# An antibody Fv against an acyl carrier protein

The starting design is an antibody Fv that sits against a largely helical face of its target, an acyl carrier protein from the Terrabacteria group.

Target: MSLNNYENPELTELRKIVAFALDIDEELVTNEADFVEDLDLDSLMALEVMVTLEKKYQIKLEEQEIKQINCLSNIYELVKTKQGQNAKAS

Starting design: VH: QVQLQQSGAEVKKPGESLKISCEASGYIFTRSVIGWVRQMPGKGLEWMGIILPASGFTRYSPPFQGQVTITADRSITTAYLEWSSLKASDTAMYYCARIEHRGGAWIYDPWGQGTLVTVSS VL: DIQMTQSPDSLAVSLGERATINCESSQTLFDSEEQKNLLAWYQQKPGQPPKLLISWASTRESGVPDRFSGSGSGTSFTLTISSLQAEDVAVYYCQQGLLVEATFGQGTRLEIK

Predicted structure:
Amino acid sequence: MSLNNYENPELTELRKIVAFALDIDEELVTNEADFVEDLDLDSLMALEVMVTLEKKYQIKLEEQEIKQINCLSNIYELVKTKQGQNAKAS
Amino acid sequence: QVQLQQSGAEVKKPGESLKISCEASGYIFTRSVIGWVRQMPGKGLEWMGIILPASGFTRYSPPFQGQVTITADRSITTAYLEWSSLKASDTAMYYCARIEHRGGAWIYDPWGQGTLVTVSS
Amino acid sequence: DIQMTQSPDSLAVSLGERATINCESSQTLFDSEEQKNLLAWYQQKPGQPPKLLISWASTRESGVPDRFSGSGSGTSFTLTISSLQAEDVAVYYCQQGLLVEATFGQGTRLEIK
């Protein structure tokens, strides 16, 4: 069996969260689907995603960071970066 | 006709609680953002925070985080701003506004008429 | 954080004369996708809430008199009242519309000289 056929659980969970916030089937939220061009994301939906992620992952997101994000893979990288920075030793 | 109707002026003492309201009409409440803006006497406009009425999620400007609570009741299309313990420095005019994304920009239109809150011993 | 700075803090202008109010942002407000500057102007008359006058730096809102015009791009913007009238006495605010967390200029108080 090849492990590279399995998606990691963190990305799977993120896909569900984003699909729920966008009110679409999670199958449509592919790793590279463009939120605006492919999924018709509007700015209110983007805010819903942002605040949902902040609560779920206990991270701080900036609106300008979200504006640079085009797809699920970009969100995944941003969340991982923020989680790595989320040290109590600030 | 899109309207935001705010609750009336309040005169309070330090330490008292307060909840003021902003009733929206003439549009789909859950498809816009509601923001709260403070204006201290003789001062400018300060962004306090927002609520997304569909989810009830809020975001606050850092000076106001933990100082006020923004809520909404979708059944009566009303947003609220609440203090658990008022301070004299909370004396100000408080506006709500509908916030929409129009052609790339976040625009505040319309504004409520304002609620004057006076906190004095 | 996007800082918005207005000048002057106040001005007095004779009836029928031109009033000019400036606004500077700490970051460009030009959105290359929309091809617009995400800057709004608001008027707050004494005892009233703010009212939207101009969006996208230069677009007058419905019902706003032709004497109000906005111009500028990037980080530098101007509100002009071509022939001042008595009802134009107000405080004027610019606002960056790039982020939902609005930043307003400190305001410019306009008076009749």

Residues are numbered sequentially along each chain, not by an antibody scheme. Heavy CDR-H2 lies along the target helix from L47 to K55, CDR-H3 reaches target S43, L47 and E63, and the light chain meets target E63, Q64 and K67. All structures and binding changes here come from computation, not experiment. Each mutant is made from the incumbent, the best design so far, and compared with it.

## CDR-H2 and the central helix

The first mutant combines heavy F57M and W106Y. F57, in CDR-H2, rests on target V51, T52 and K55, while W106, in CDR-H3, covers target S43 and L47 and hydrogen-bonds to E63. The mutant is predicted to bind more weakly, and no reliable pose emerges. Either smaller side chain could be responsible.

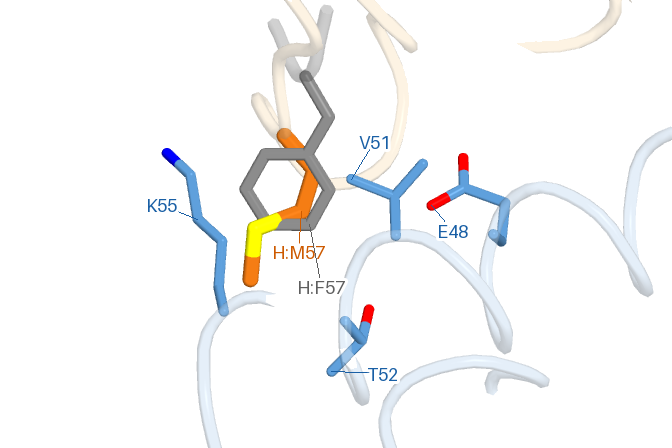
Heavy F57M near target E48, V51, T52 and K55, with the old side chain gray, the new one orange and target residues blue. Dashes in these pictures mark polar contacts in a single prediction; only those that persist from model to model count as bonds in the text.

Heavy L52H replaces a CDR-H2 leucine lying against target L47 and E48. The modelled interaction gets much weaker, and the placement is uncertain. A polar ring probably suits this leucine-to-leucine contact poorly.

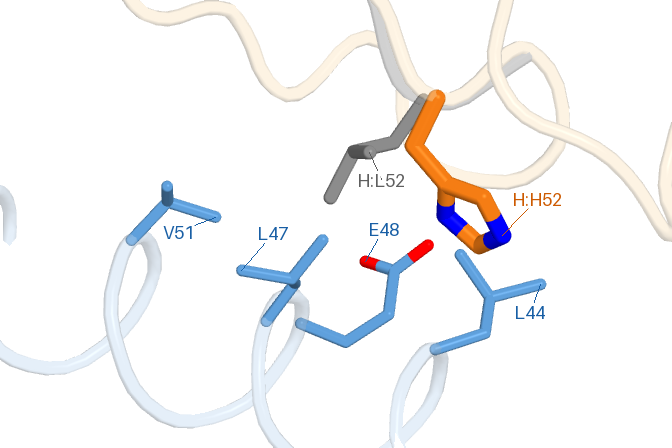
Heavy L52H, overlaid on the incumbent's pose, near target L44, L47, E48 and V51.

Heavy S55D and F57D alter the serine that hydrogen-bonds to target E48 and the ring over V51. Predicted binding is far weaker, again without a dependable pose. Two carboxylates near E48 would be expected to repel it, and aspartate offers V51 little nonpolar surface.

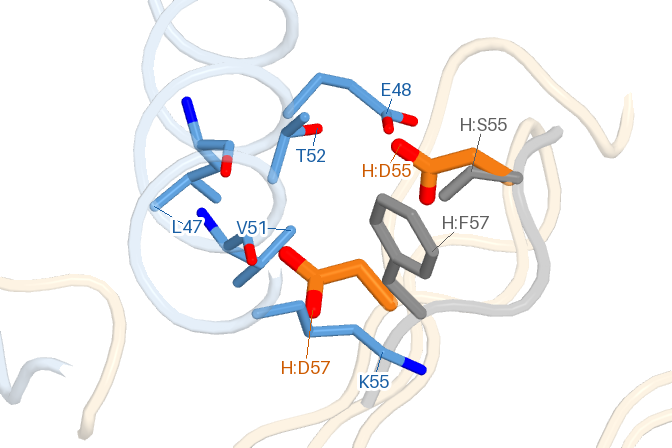
Heavy S55D and F57D, overlaid on the incumbent's pose, near target L47, E48, V51, T52 and K55.

Heavy F57M returns with light E101Y, at a CDR-L3 position that only grazes target E63. The modelled interaction is essentially unchanged. Methionine keeps the phenylalanine's contacts, and the tyrosine merely brushes target E62. This points to W106Y as the likelier cause of the first mutant's loss.

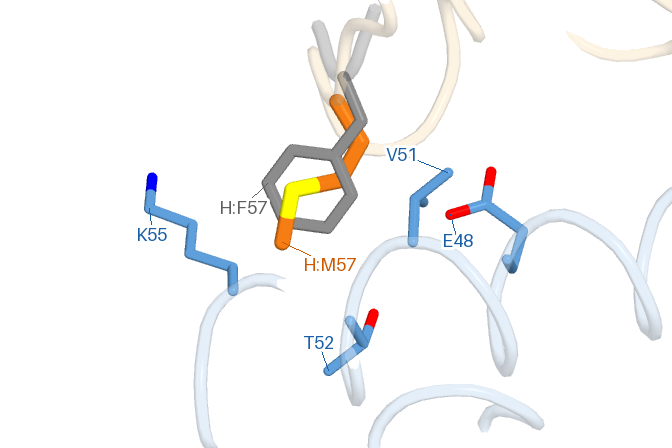
Heavy F57M beside target E48, V51, T52 and K55.

Heavy F57Y adds a hydroxyl to the same ring, and light L98R replaces a residue whose backbone hydrogen-bonds to target K67. Predicted binding stays level. The pose shifts, leaving Y57 on target V51 alone and R98 without a lasting partner. Heavy T30 and R31 gain contacts with target D23 and M45, perhaps offsetting the lost bonds from heavy R59 to target E54 and heavy W106 to target E63.

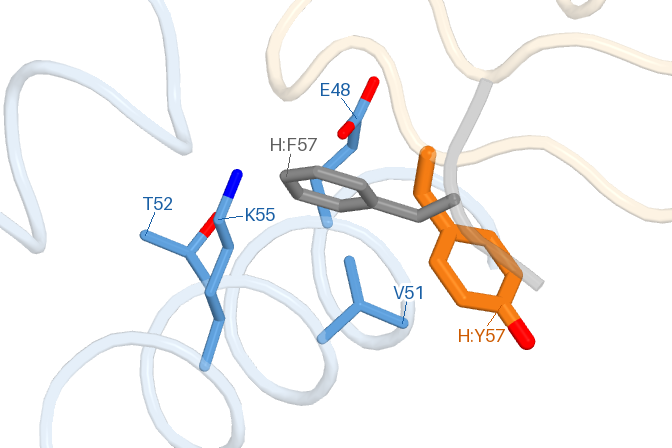
Heavy F57Y beside target E48, V51, T52 and K55.

Heavy F57L, on its own, exchanges the ring over target V51, T52 and K55 for a branched aliphatic group. This mutant is predicted to bind more tightly and becomes the incumbent. Leucine retains V51 and T52. Its shape may fit the helix better, although no new contact explains the gain.

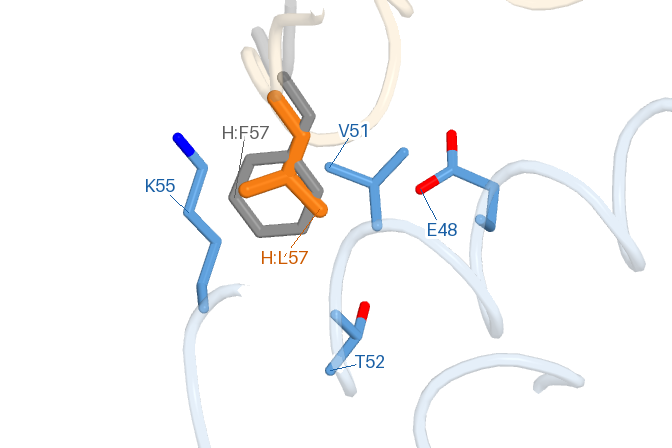
Heavy F57L beside target E48, V51, T52 and K55.

## Around the central helix

Heavy T58F changes a CDR-H2 residue that skims target V51 and K55. It comes with light V100I, where valine touches target L47 and E63 and bonds to E63 through its backbone. The modelled interaction gets weaker. Isoleucine preserves those contacts and F58 settles against target K55, so the contacts leave the loss unexplained.

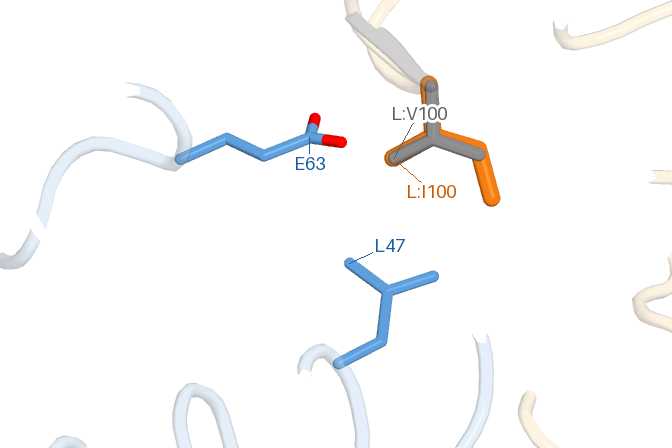
Light V100I beside target L47 and E63.

Heavy R31K, at a CDR-H1 position just grazing target L44, is paired with heavy H101V, which replaces a CDR-H3 histidine hydrogen-bonded to target S43. Predicted binding hardly moves. K31 remains peripheral and V101 still touches S43, suggesting that the hydrogen bond is dispensable.

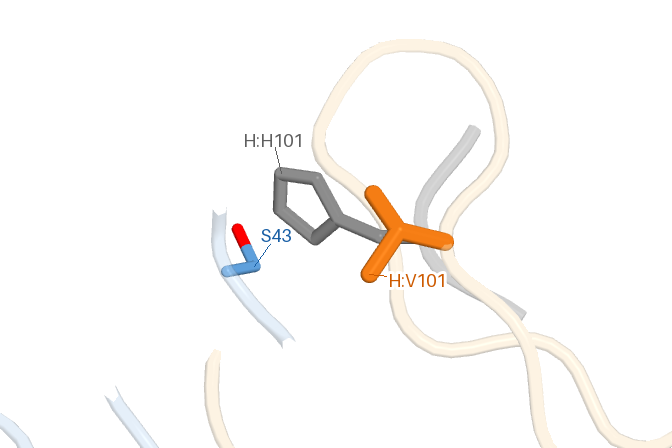
Heavy H101V beside target S43.

Heavy R59V removes a CDR-H2 arginine that contacts target M50, forms a salt bridge with E54 and bonds to the L61 backbone. The mutant is predicted to bind about as well as the incumbent. Valine reaches target V51, and contacts rearrange elsewhere, including a new salt bridge from light D31 to target K67 that may compensate.

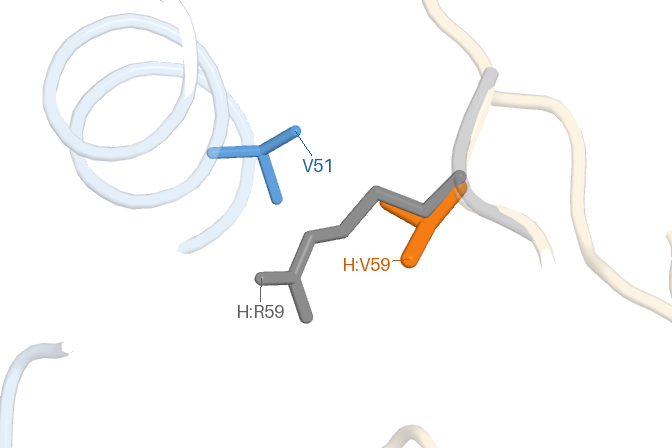
Heavy R59V beside target V51, with the incumbent overlaid on the new pose.

## The CDR-H2 tip and its neighbours

Heavy R31K, near target L44, now accompanies heavy S55K, which replaces the serine bonded to target E48. The modelled interaction gets stronger, and both mutations are carried forward. Heavy K55 reaches target F20 while K31 stays marginal. Heavy L57 trades target T52 for E48, and heavy W106 loses its bond to E63. S55K is the likelier contributor, though it is not tested alone: lysine offers a long hydrocarbon stem and a positive charge near target D23 and E48.

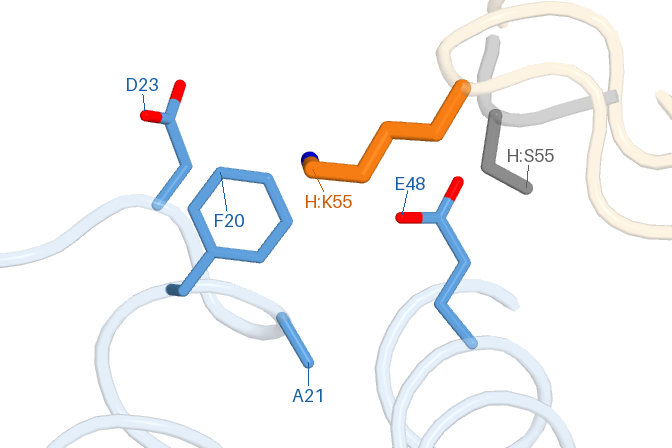
Heavy S55K beside target F20, A21, D23 and E48.

Heavy L57N puts an amide in place of the leucine, which now lies on target E48, V51 and K55. There is no appreciable change in predicted binding, so leucine stays. Asparagine keeps V51 and hydrogen-bonds to target E48, T52 and K55, apparently making up for lost nonpolar contact.

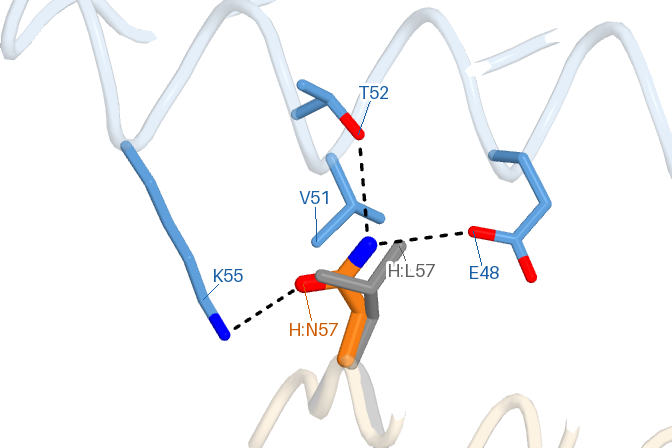
Heavy L57N beside target E48, V51, T52 and K55.

Heavy L52E and A54V change the leucine on target L47 and E48 and an alanine that scarcely reaches E48. The mutant is predicted to bind much more weakly and has no trustworthy pose. A carboxylate between target L47 and E48 is the obvious suspect, consistent with L52H, but valine may also contribute.

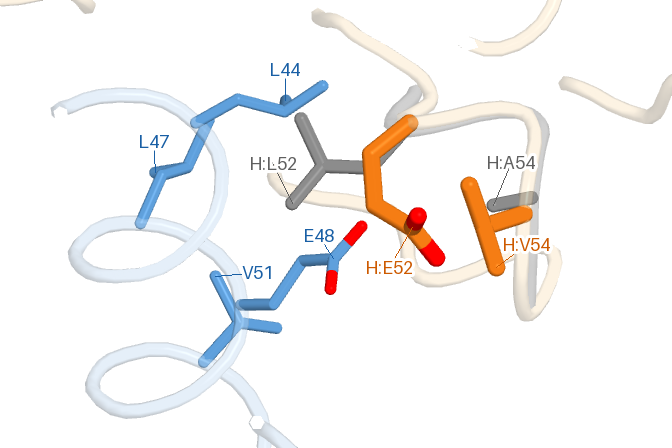
Heavy L52E and A54V near target L44, L47, E48 and V51.

Heavy L52I and L57V make conservative changes to the two leucines covering target L47, E48, V51 and K55. The modelled interaction weakens. I52 keeps its partners and adds target L44, whereas V57 holds only V51. Valine's short reach may be the cost, or branching near the backbone may fit poorly at either site.

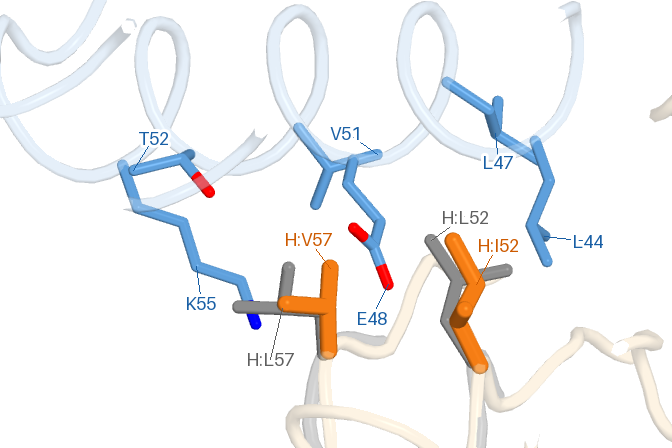
Heavy L52I and L57V beside target L44, L47, E48, V51, T52 and K55.

## CDR-H3 and the adjoining loops

Heavy A54K lengthens the alanine at the fringe of target E48, and heavy H101D replaces the histidine bonded to target S43. This mutant is predicted to bind more tightly and takes over as incumbent. K54 forms a salt bridge with D23 in a target loop, D101 keeps the S43 hydrogen bond, and heavy W106 regains its bond to target E63. The new charge pair is a plausible reason, but the two mutations cannot be separated.

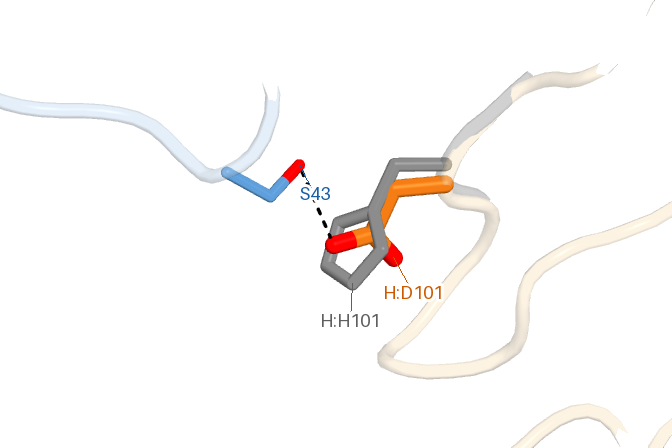
Heavy H101D beside target S43.

Heavy T30Y alters a CDR-H1 residue in faint contact with target L44, while heavy W106V removes the indole spanning target S43, L47 and E63. Predicted binding falls steeply. Y30 finds no stable partner and V106 only brushes S43. Heavy I50 picks up target L47, but that seems a poor substitute for the tryptophan.

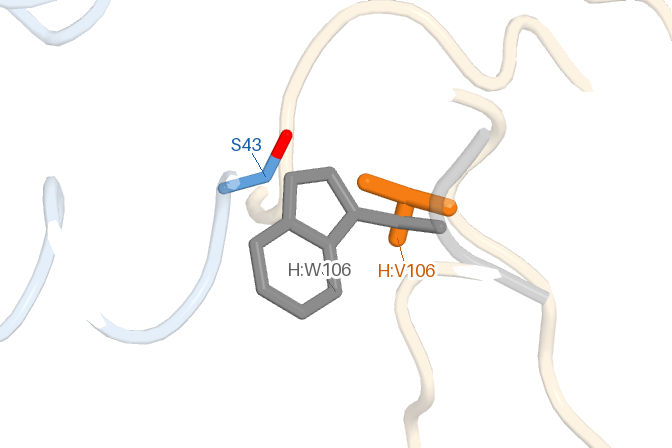
Heavy W106V beside target S43, with the incumbent overlaid on the new pose.

Heavy L57Y and W106K replace the leucine on target E48, V51 and K55 and the same tryptophan. The modelled interaction gets far weaker. Y57 loses E48. K106 bonds to target S43 but gives up L47 and E63, and brings its charge close to target K67. Since tyrosine at heavy 57 was tolerated earlier, W106K probably does most of the harm.

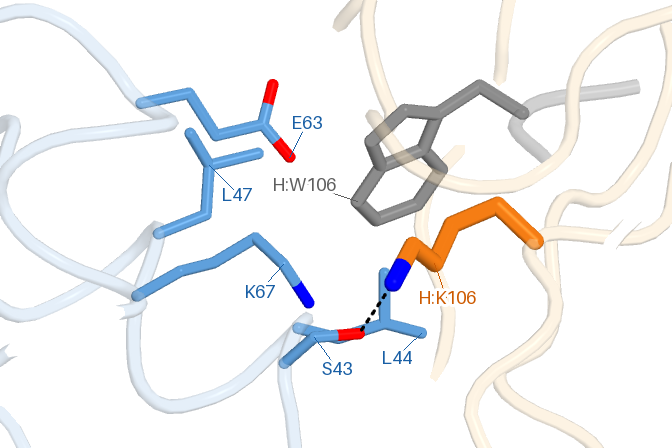
Heavy W106K beside target S43, L44, L47, E63 and K67.

## What the target asks of a binder

The best design carries heavy R31K, A54K, S55K, F57L and H101D. It is predicted to bind far more tightly than the starting design, with a confidently modelled interface.

Final design: VH: QVQLQQSGAEVKKPGESLKISCEASGYIFTKSVIGWVRQMPGKGLEWMGIILPKKGLTRYSPPFQGQVTITADRSITTAYLEWSSLKASDTAMYYCARIEDRGGAWIYDPWGQGTLVTVSS VL: DIQMTQSPDSLAVSLGERATINCESSQTLFDSEEQKNLLAWYQQKPGQPPKLLISWASTRESGVPDRFSGSGSGTSFTLTISSLQAEDVAVYYCQQGLLVEATFGQGTRLEIK

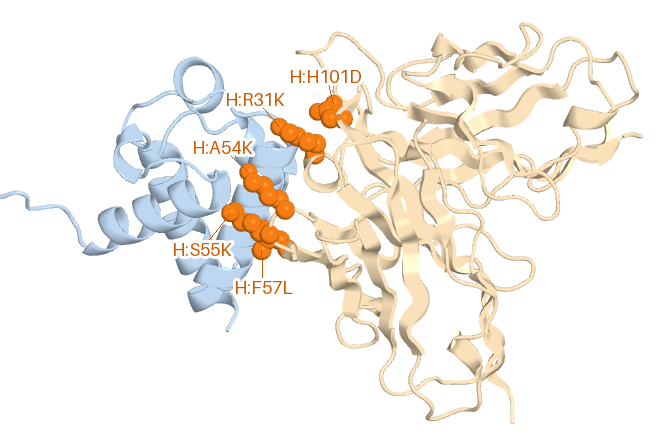
The final complex, with the target pale blue, the binder pale orange and side chains that differ from the start as orange spheres.

The predictions favor a nonpolar core around target L47, supplied by heavy L52 and W106 and flanked by light V100, with light L99 against target E63 and Q64. Every mutant lacking heavy L52 or W106 is predicted to bind more weakly, though only L52H isolates the effect. At heavy 57, over target V51, they favor leucine or an asparagine that can hydrogen-bond to the helix.

At the CDR-H2 tip, they favor lysines at heavy 54 and 55, reaching target D23, F20 and A21. Heavy 59 and 101 appear more tolerant, each accepting valine despite losing polar bonds.

The changes to avoid, on these predictions, are acidic groups facing target E48, polar residues at heavy 52 and smaller side chains at heavy 106. Even conservative substitutions need care, because keeping or adding contacts does not ensure a stronger modelled interaction.